Scientist: The target is a bacterial class II aldolase/adducin N-terminal domain-containing protein: MGNRQQYLISELVKVCQKLDQKGFVANHDGNVSVRFENSFLATPTAESKAQINADMIITLDHAGKKIAGIGKPFSEISLHLMAYKIRPDAKAVVHAHPPYSTARGLVGSPVLPQLPEAIISIGDIIPVAPFSLPGTPESEQVVADALQVSDVIMIAGNGVLAVGDDLEQAWLRIELLEHLCKIESYAKAMGEIKAISSFDRQKLLEKRTALGLGPQARLKPVAPSPTPSPSMNLSDNDNLHKLIAQEIRKILVGESP

The starting design is an 83-residue minibinder: MTREDIEKLPRAIRSAAEKYAGSAAITSTPAERRMGVRQVESNGESMSPDELADLVAASFGPAIPDEFRDELREIFREVERRR

This is the structural model for those sequences.
Amino acid sequence: MGNRQQYLISELVKVCQKLDQKGFVANHDGNVSVRFENSFLATPTAESKAQINADMIITLDHAGKKIAGIGKPFSEISLHLMAYKIRPDAKAVVHAHPPYSTARGLVGSPVLPQLPEAIISIGDIIPVAPFSLPGTPESEQVVADALQVSDVIMIAGNGVLAVGDDLEQAWLRIELLEHLCKIESYAKAMGEIKAISSFDRQKLLEKRTALGLGPQARLKPVAPSPTPSPSMNLSDNDNLHKLIAQEIRKILVGESP
Amino acid sequence: MTREDIEKLPRAIRSAAEKYAGSAAITSTPAERRMGVRQVESNGESMSPDELADLVAASFGPAIPDEFRDELREIFREVERRR
């Protein structure tokens, strides 16, 4: 077993330990994978994350079939494969059930981070992929849509999933999301949360983009052909948001097809 | 807001985004707006008019001014009051 493989296995075990220590898993739930050459290293099914050791890590081929190791693949391997397909920049996937984030997913309430470091680190909006029956094509599509817009997502009825450049990054994204959800629960009990202004939020998101973070920076769209609006100025910009709001009003009030 | 009102929001978001495509006011991607539409469709009936307005405003991206969110709140409160 080469040095790279040993390193990745030790990182998988560390993430399992963190998931257990932080109470993000219970029973046998949670699953972790990382790219290794043309394959994946992954946690086995039916094992507590507290009990995972290096010998228990399995190797899966590109299709998620086991090619080495004793245990069997976890049932949600198709979810990890979809994540790697939609996010070819991802080297690691972590799936777990942190209590506060999982509760937000059950409520269906996305997170709009209100801490500057969190906006830079995990983005503008952390979506909830809507509930769908596990194992259906729709269940994969709702997760795929969410991963196109965020590195960490809540899945209604099924916890949280994060991608990363490595195992540590994926883990830290879940940890930060859970921390935000807990903070928000406390803050809402104390009063109304004061939102960061759109001006400050835009500056923080510019910093995020400059750091190369997020799906927009990582999944560069096919070069668009449309010419941008050539004349954007302050007076046009001031009127544009009113025109957009008026279009929405027209459709809600019923005067426009 | 009623179920009927909420069912109009996906079309409203798409129509506004298409009509003003390419403007500096709308910085969200089609994928981001589609995700916003999914969240409106799945959970909009359990949201207050203000919460729903905030979600709809956010789907256009962070460059749109706070006045847009405030205006959407007024529009959605007006729609609520028509009942």
């Amino acid at each position: 077993m080469g040095n790279r493989q040993q390193y990745l296995i030790s990182e998988l075990v560390k993430v399992c330990q963190k998931l257990d220590q932080k109470g993000f898993v219970a029973n046998h739930d949670g699953n972790v994978s990382v790219r290794f050459e043309n394959s994946f290293l992954a946690t086995p099914t039916a094992e507590s994350k507290a009990q995972i050791n290096a010998d228990m890590i399995i190797t899966l081929d590109h299709a998620g079939k086991k090619i080495a190791g004793i245990g069997k693949p976890f049932s949600e391997i198709s979810l990890h494969l979809m994540a790697y397909k939609i996010r070819p920049d991802a080297k690691a996937v972590v799936h777990a059930h942190p209590p506060y984030s999982t509760a937000r997913g059950l409520v269906g309430s996305p997170v709009l981070p209100q801490l500057p470091e969190a906006i830079i680190s995990i983005g503008d909006i952390i979506p909830v992929a809507p509930f769908s029956l596990p194992g259906t094509p729709e269940s994969e599509q709702v997760v795929a849509d969410a991963l196109q817009v965020s590195d960490v997502i809540m899945i209604a009825g099924n916890g949280v999933l994060a991608v990363g450049d490595d195992l540590e990054q994926a883990w830290l994204r879940i940890e930060l999301l859970e921390h935000l959800c807990k903070i928000e629960s406390y803050a809402k009990a104390m009063g109304e949360i004061k939102a960061i202004s759109s001006f400050d939020r835009q500056k923080l998101l510019e910093k995020r983009t400059a750091l190369g973070l997020g799906p927009q920076a990582r999944l560069k769209p096919v070069a668009p052909s449309p010419t941008p609006s050539p004349s954007m100025n302050l007076s046009d910009n001031d009127n544009l948001h009113k025109l957009i709001a008026q279009e929405i009003r027209k459709i809600l009030v019923g005067e426009s097809p | 807001m009623t179920r009927e009102d909420i069912e109009k929001l996906p079309r409203a978001i798409r129509s506004a985004a298409e009509k003003y495509a390419g403007s500096a006011a709308i910085t969200s991607t089609p994928a981001e707006r589609r995700m916003g539409v999914r969240q409106v469709e799945s959970n909009g009936e359990s949201m207050s008019p203000d919460e729903l307005a905030d979600l709809v405003a956010a789907s256009f991206g962070p460059a749109i001014p706070d006045e847009f969110r405030d205006e959407l709140r007024e529009i959605f409160r007006e729609v609520e009051r028509r009942r």

Where do they meet?

Colleague: Binder helices 1, 2, 4 and 5 gather around the target's C-terminal helix, from L240 to L252. Binder helix 3 lies across a second target patch around P127, D145 and V149. All structures and binding outcomes here are computed predictions rather than measurements.

Scientist: The first step edits the binder with F68H/F76L. Better, worse or a tie?

Colleague: Far worse, by prediction. In binder helix 5, F68 packs against target H241, I244, A245 and I248, and F76 against L252. The variant has no reliable pose. A more polar histidine and a smaller leucine may cover that surface poorly.

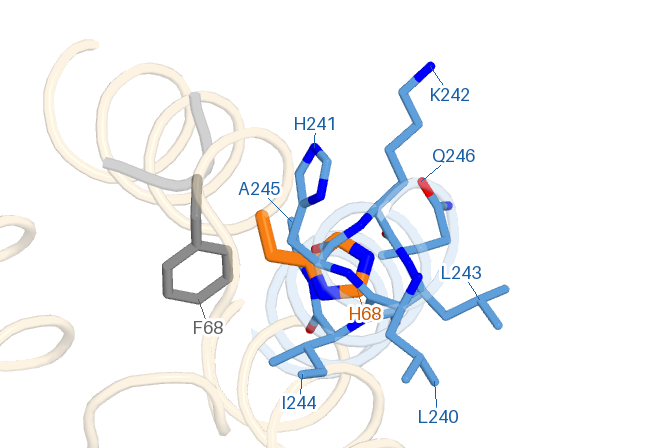
F68H overlaid on the earlier pose near target H241, I244 and A245, with old side chains gray, new ones orange and target residues blue. In every panel, a dashed line is a polar contact in that particular model; some don't hold up in repeat predictions, and the text doesn't count them.

Scientist: Does K19A/L72M weaken the interaction?

Colleague: Yes, it is predicted to weaken it greatly. Binder helix 1 loses K19's salt bridge to target E247, while M72 keeps leucine's contacts with target A245 and I248. The missing charge pair may matter, but neither edit is tested alone.

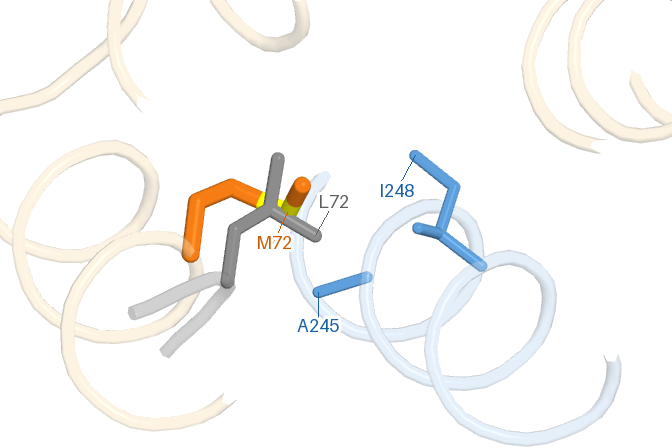
L72M beside target A245 and I248.

Scientist: Is R11F/L72F a stronger binder, a weaker one, or no change?

Colleague: A much weaker one, as modelled. F11 rests on target I251, which arginine only grazes, and F72 still meets A245 and I248. But binder K8 and S15 lose hydrogen bonds, suggesting the added bulk displaces helix 1.

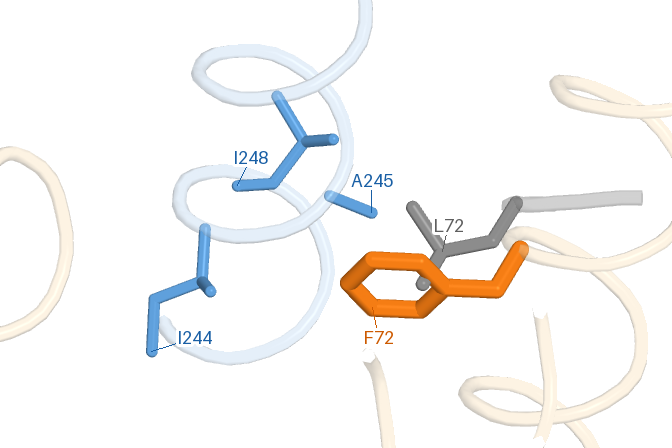
L72F beside target I244, A245 and I248.

Scientist: Is complex formation favored or disfavored by A21L/F68W?

Colleague: Disfavored, in the prediction. Binder position 21 makes no lasting contact either way. W68 keeps target H241 and I244 but loses A245 and I248, so the larger ring may fit less well.

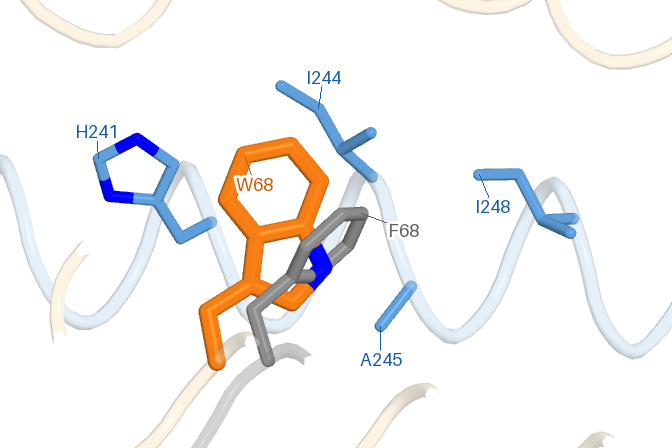
F68W beside target H241, I244, A245 and I248.

Scientist: Would Q39M/N43F tighten or loosen the grip?

Colleague: Tighten it, the prediction says. In binder helix 3, M39 keeps glutamine's contacts with target P110 and P127 and adds V128. F43 reaches beyond asparagine's G108 contact to V128, P130 and A156. Nonpolar side chains probably suit this nonpolar patch better than amides. Both edits carry forward in the best design so far.

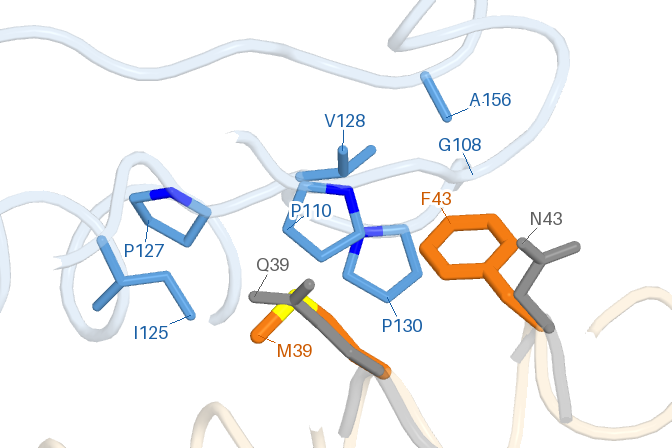
Q39M/N43F among target G108, P110, P127, V128, P130 and A156.

Scientist: Suppose D66E/E67P were added. Would it become a poorer binder?

Colleague: Yes, a far poorer one is expected. Binder E66 keeps aspartate's hydrogen bond to the target S198 backbone but loses the one from its own backbone. Position 67 has no stable contact before or after. The pose shifts, perhaps because proline disturbs the start of helix 5.

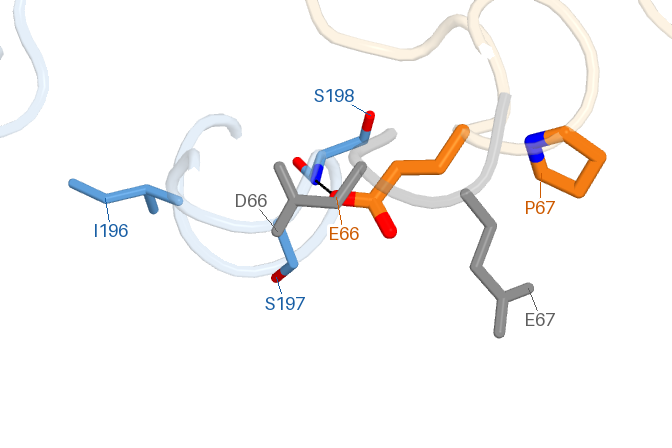
D66E/E67P near target S197 and S198, with the old binder overlaid on the new pose.

Scientist: How would you tag L9E/F76Y: better, worse or tied?

Colleague: Predicted to be far worse. Binder L9 packs against target L252, which glutamate hardly reaches, and Y76 keeps L252 but loses phenylalanine's contact with I248. Both edits bring polar groups to a greasy surface, which is probably costly.

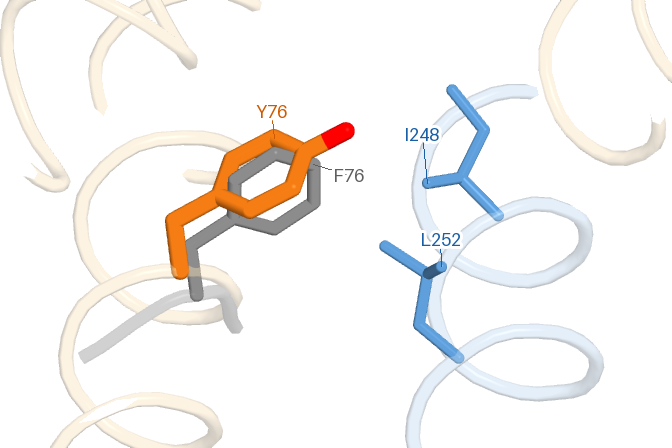
F76Y beside target I248 and L252.

Scientist: Does A12K/L72F weaken binding?

Colleague: Yes, sharply, according to the model. Binder A12 lightly brushes target I248 and I251, and L72 sits against A245 and I248. Neither replacement holds a contact, and the pose moves. The larger side chains may leave too little room for the target helix.

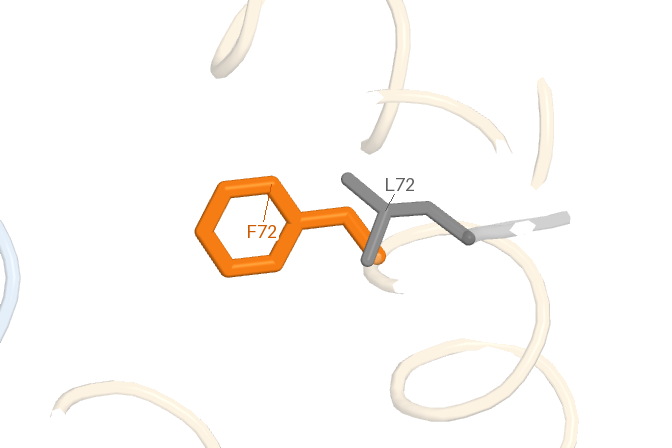
L72F with the old binder overlaid on the new pose, and no target residue near enough to draw.

Scientist: Where does S23Y/E32R fall: stronger, weaker or unchanged?

Colleague: Stronger, by prediction. In binder helix 2, serine only skims target L240, whereas tyrosine covers L240 and I244. In helix 3, R32 trades glutamate's contact with target V149 for packing on I125 and a salt bridge to D124. Added nonpolar contact and complementary charge could both help. Both edits join Q39M/N43F in the best design so far.

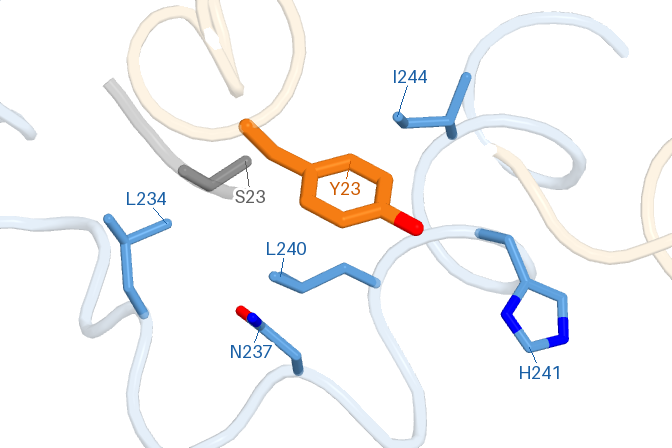
S23Y near target L240, H241 and I244.

Scientist: Does Y20F/I26F favor or disfavor the complex?

Colleague: It strongly disfavors the modelled complex. Binder F20 keeps tyrosine's contacts with target L243 and I244 and adds L240, while position 26 has no persistent contact either way. Binder E71 loses a hydrogen bond to target Q246, but the contacts don't readily explain so large a drop.

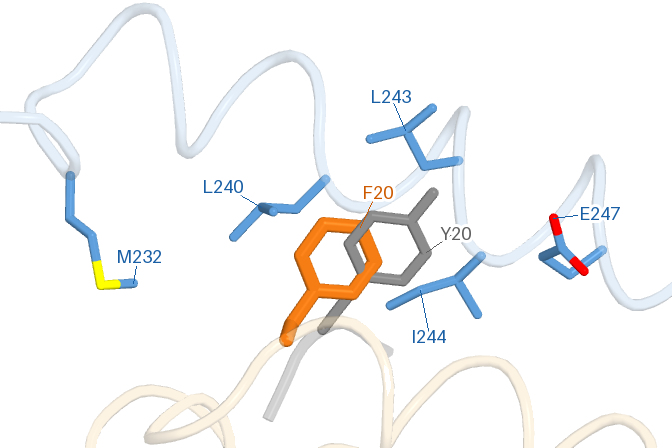
Y20F beside target L240, L243 and I244.

Scientist: Would A24P/P65M make the grip tighter or looser?

Colleague: Much looser, in the prediction. Binder A24 has no regular target contact, while loop residue P65 rests against target H241. No dependable pose emerges. Adding proline to helix 2 and removing it from a loop could each alter the backbone.

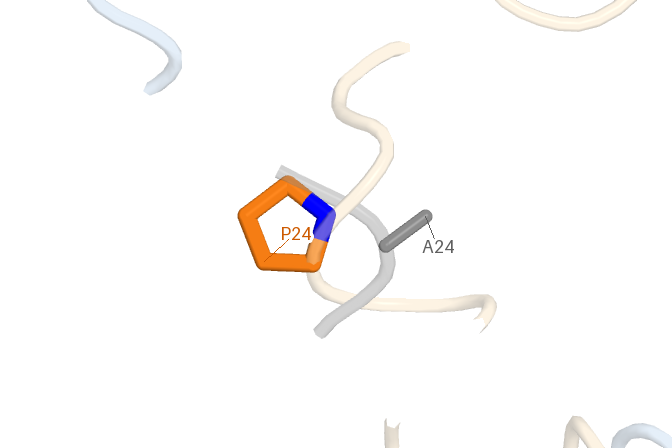
A24P overlaid on the earlier pose, with no target residue near enough to draw.

Scientist: With Y20F/S59F, would the binder be poorer?

Colleague: Yes, predicted to be far poorer. Binder Y20 lies against target L243 and I244, while S59 in helix 4 has no settled contact. The variant's placement is too uncertain to read. Both Y20F variants fare badly, so the hydroxyl may matter, though each also adds a phenylalanine elsewhere.

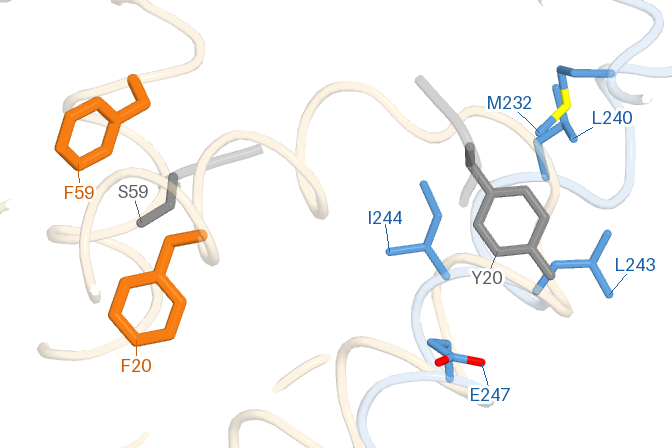
Y20F/S59F overlaid on the earlier pose, near target L240, L243 and I244.

Scientist: Is A24P/M35I better, worse or a tie?

Colleague: The prediction is far worse. Binder M35 spans target D145, A146 and V149, but the shorter, branched isoleucine keeps only A146. P24, like alanine, stays off the target, yet neighboring binder Y23 loses target I244, consistent with proline distorting helix 2.

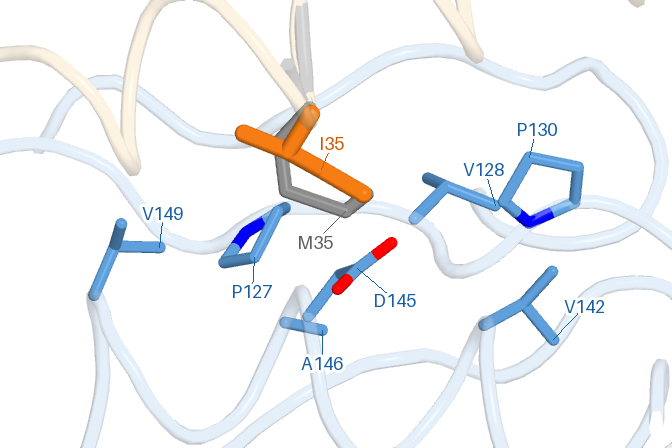
M35I near target D145, A146 and V149.

Scientist: Is the interaction weakened by M35K/I75F?

Colleague: Yes, severely, as computed. Lysine puts a charge where binder M35 meets target A146 and V149, and phenylalanine adds bulk where binder I75 meets target A245 and R249. Either might fit badly, but there is no trustworthy pose to check.

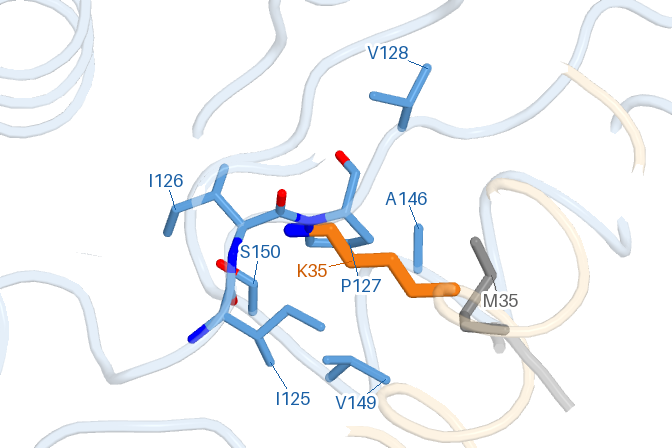
M35K overlaid on the earlier pose, near target P127, A146 and V149.

Scientist: Sort L9Q/P62I: stronger, weaker or no change?

Colleague: Much weaker, by prediction. Binder L9 covers target L252, and P62 touches target D124 and L205 while its backbone hydrogen-bonds to Q202. The variant cannot be placed with confidence. Glutamine, like glutamate earlier, may be too polar for L252, and isoleucine may loosen the loop.

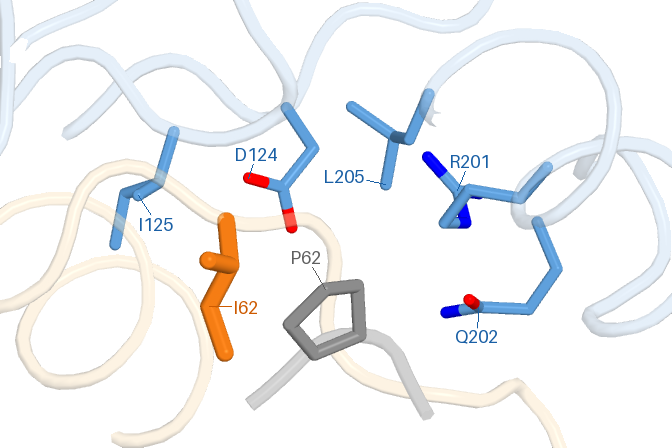
P62I overlaid on the earlier pose, near target D124, Q202 and L205.

Scientist: Which design is best overall?

Colleague: The one carrying S23Y/E32R/Q39M/N43F, predicted to bind far better than the start, with a confidently modelled interface: MTREDIEKLPRAIRSAAEKYAGYAAITSTPARRRMGVRMVESFGESMSPDELADLVAASFGPAIPDEFRDELREIFREVERRR

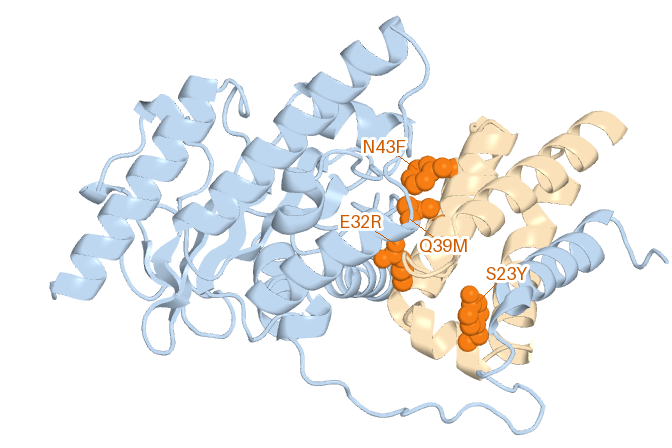
The final complex, with the target pale blue, the binder pale orange and side chains that differ from the start as orange spheres.

Scientist: So what does this target want from a binder?

Colleague: The predictions favor a close-fitting nonpolar cradle for its C-terminal helix: binder L9, A12, Y20, F60, F68, L72, I75 and F76, extended by an aromatic at 23. On the second patch, they favor methionine at binder 35 and 39 and phenylalanine at 43. Complementary charges border both areas, with binder K19 facing target E247, R32 facing D124, R34 and R38 facing D145, and E78 facing R249.

They disfavor polar groups against target I248 and L252, extra bulk at binder 12, 68, 72 and 75, new helical prolines, and loss of the loop prolines at 62 and 65. Since every step pairs two edits, each single-position preference remains an inference.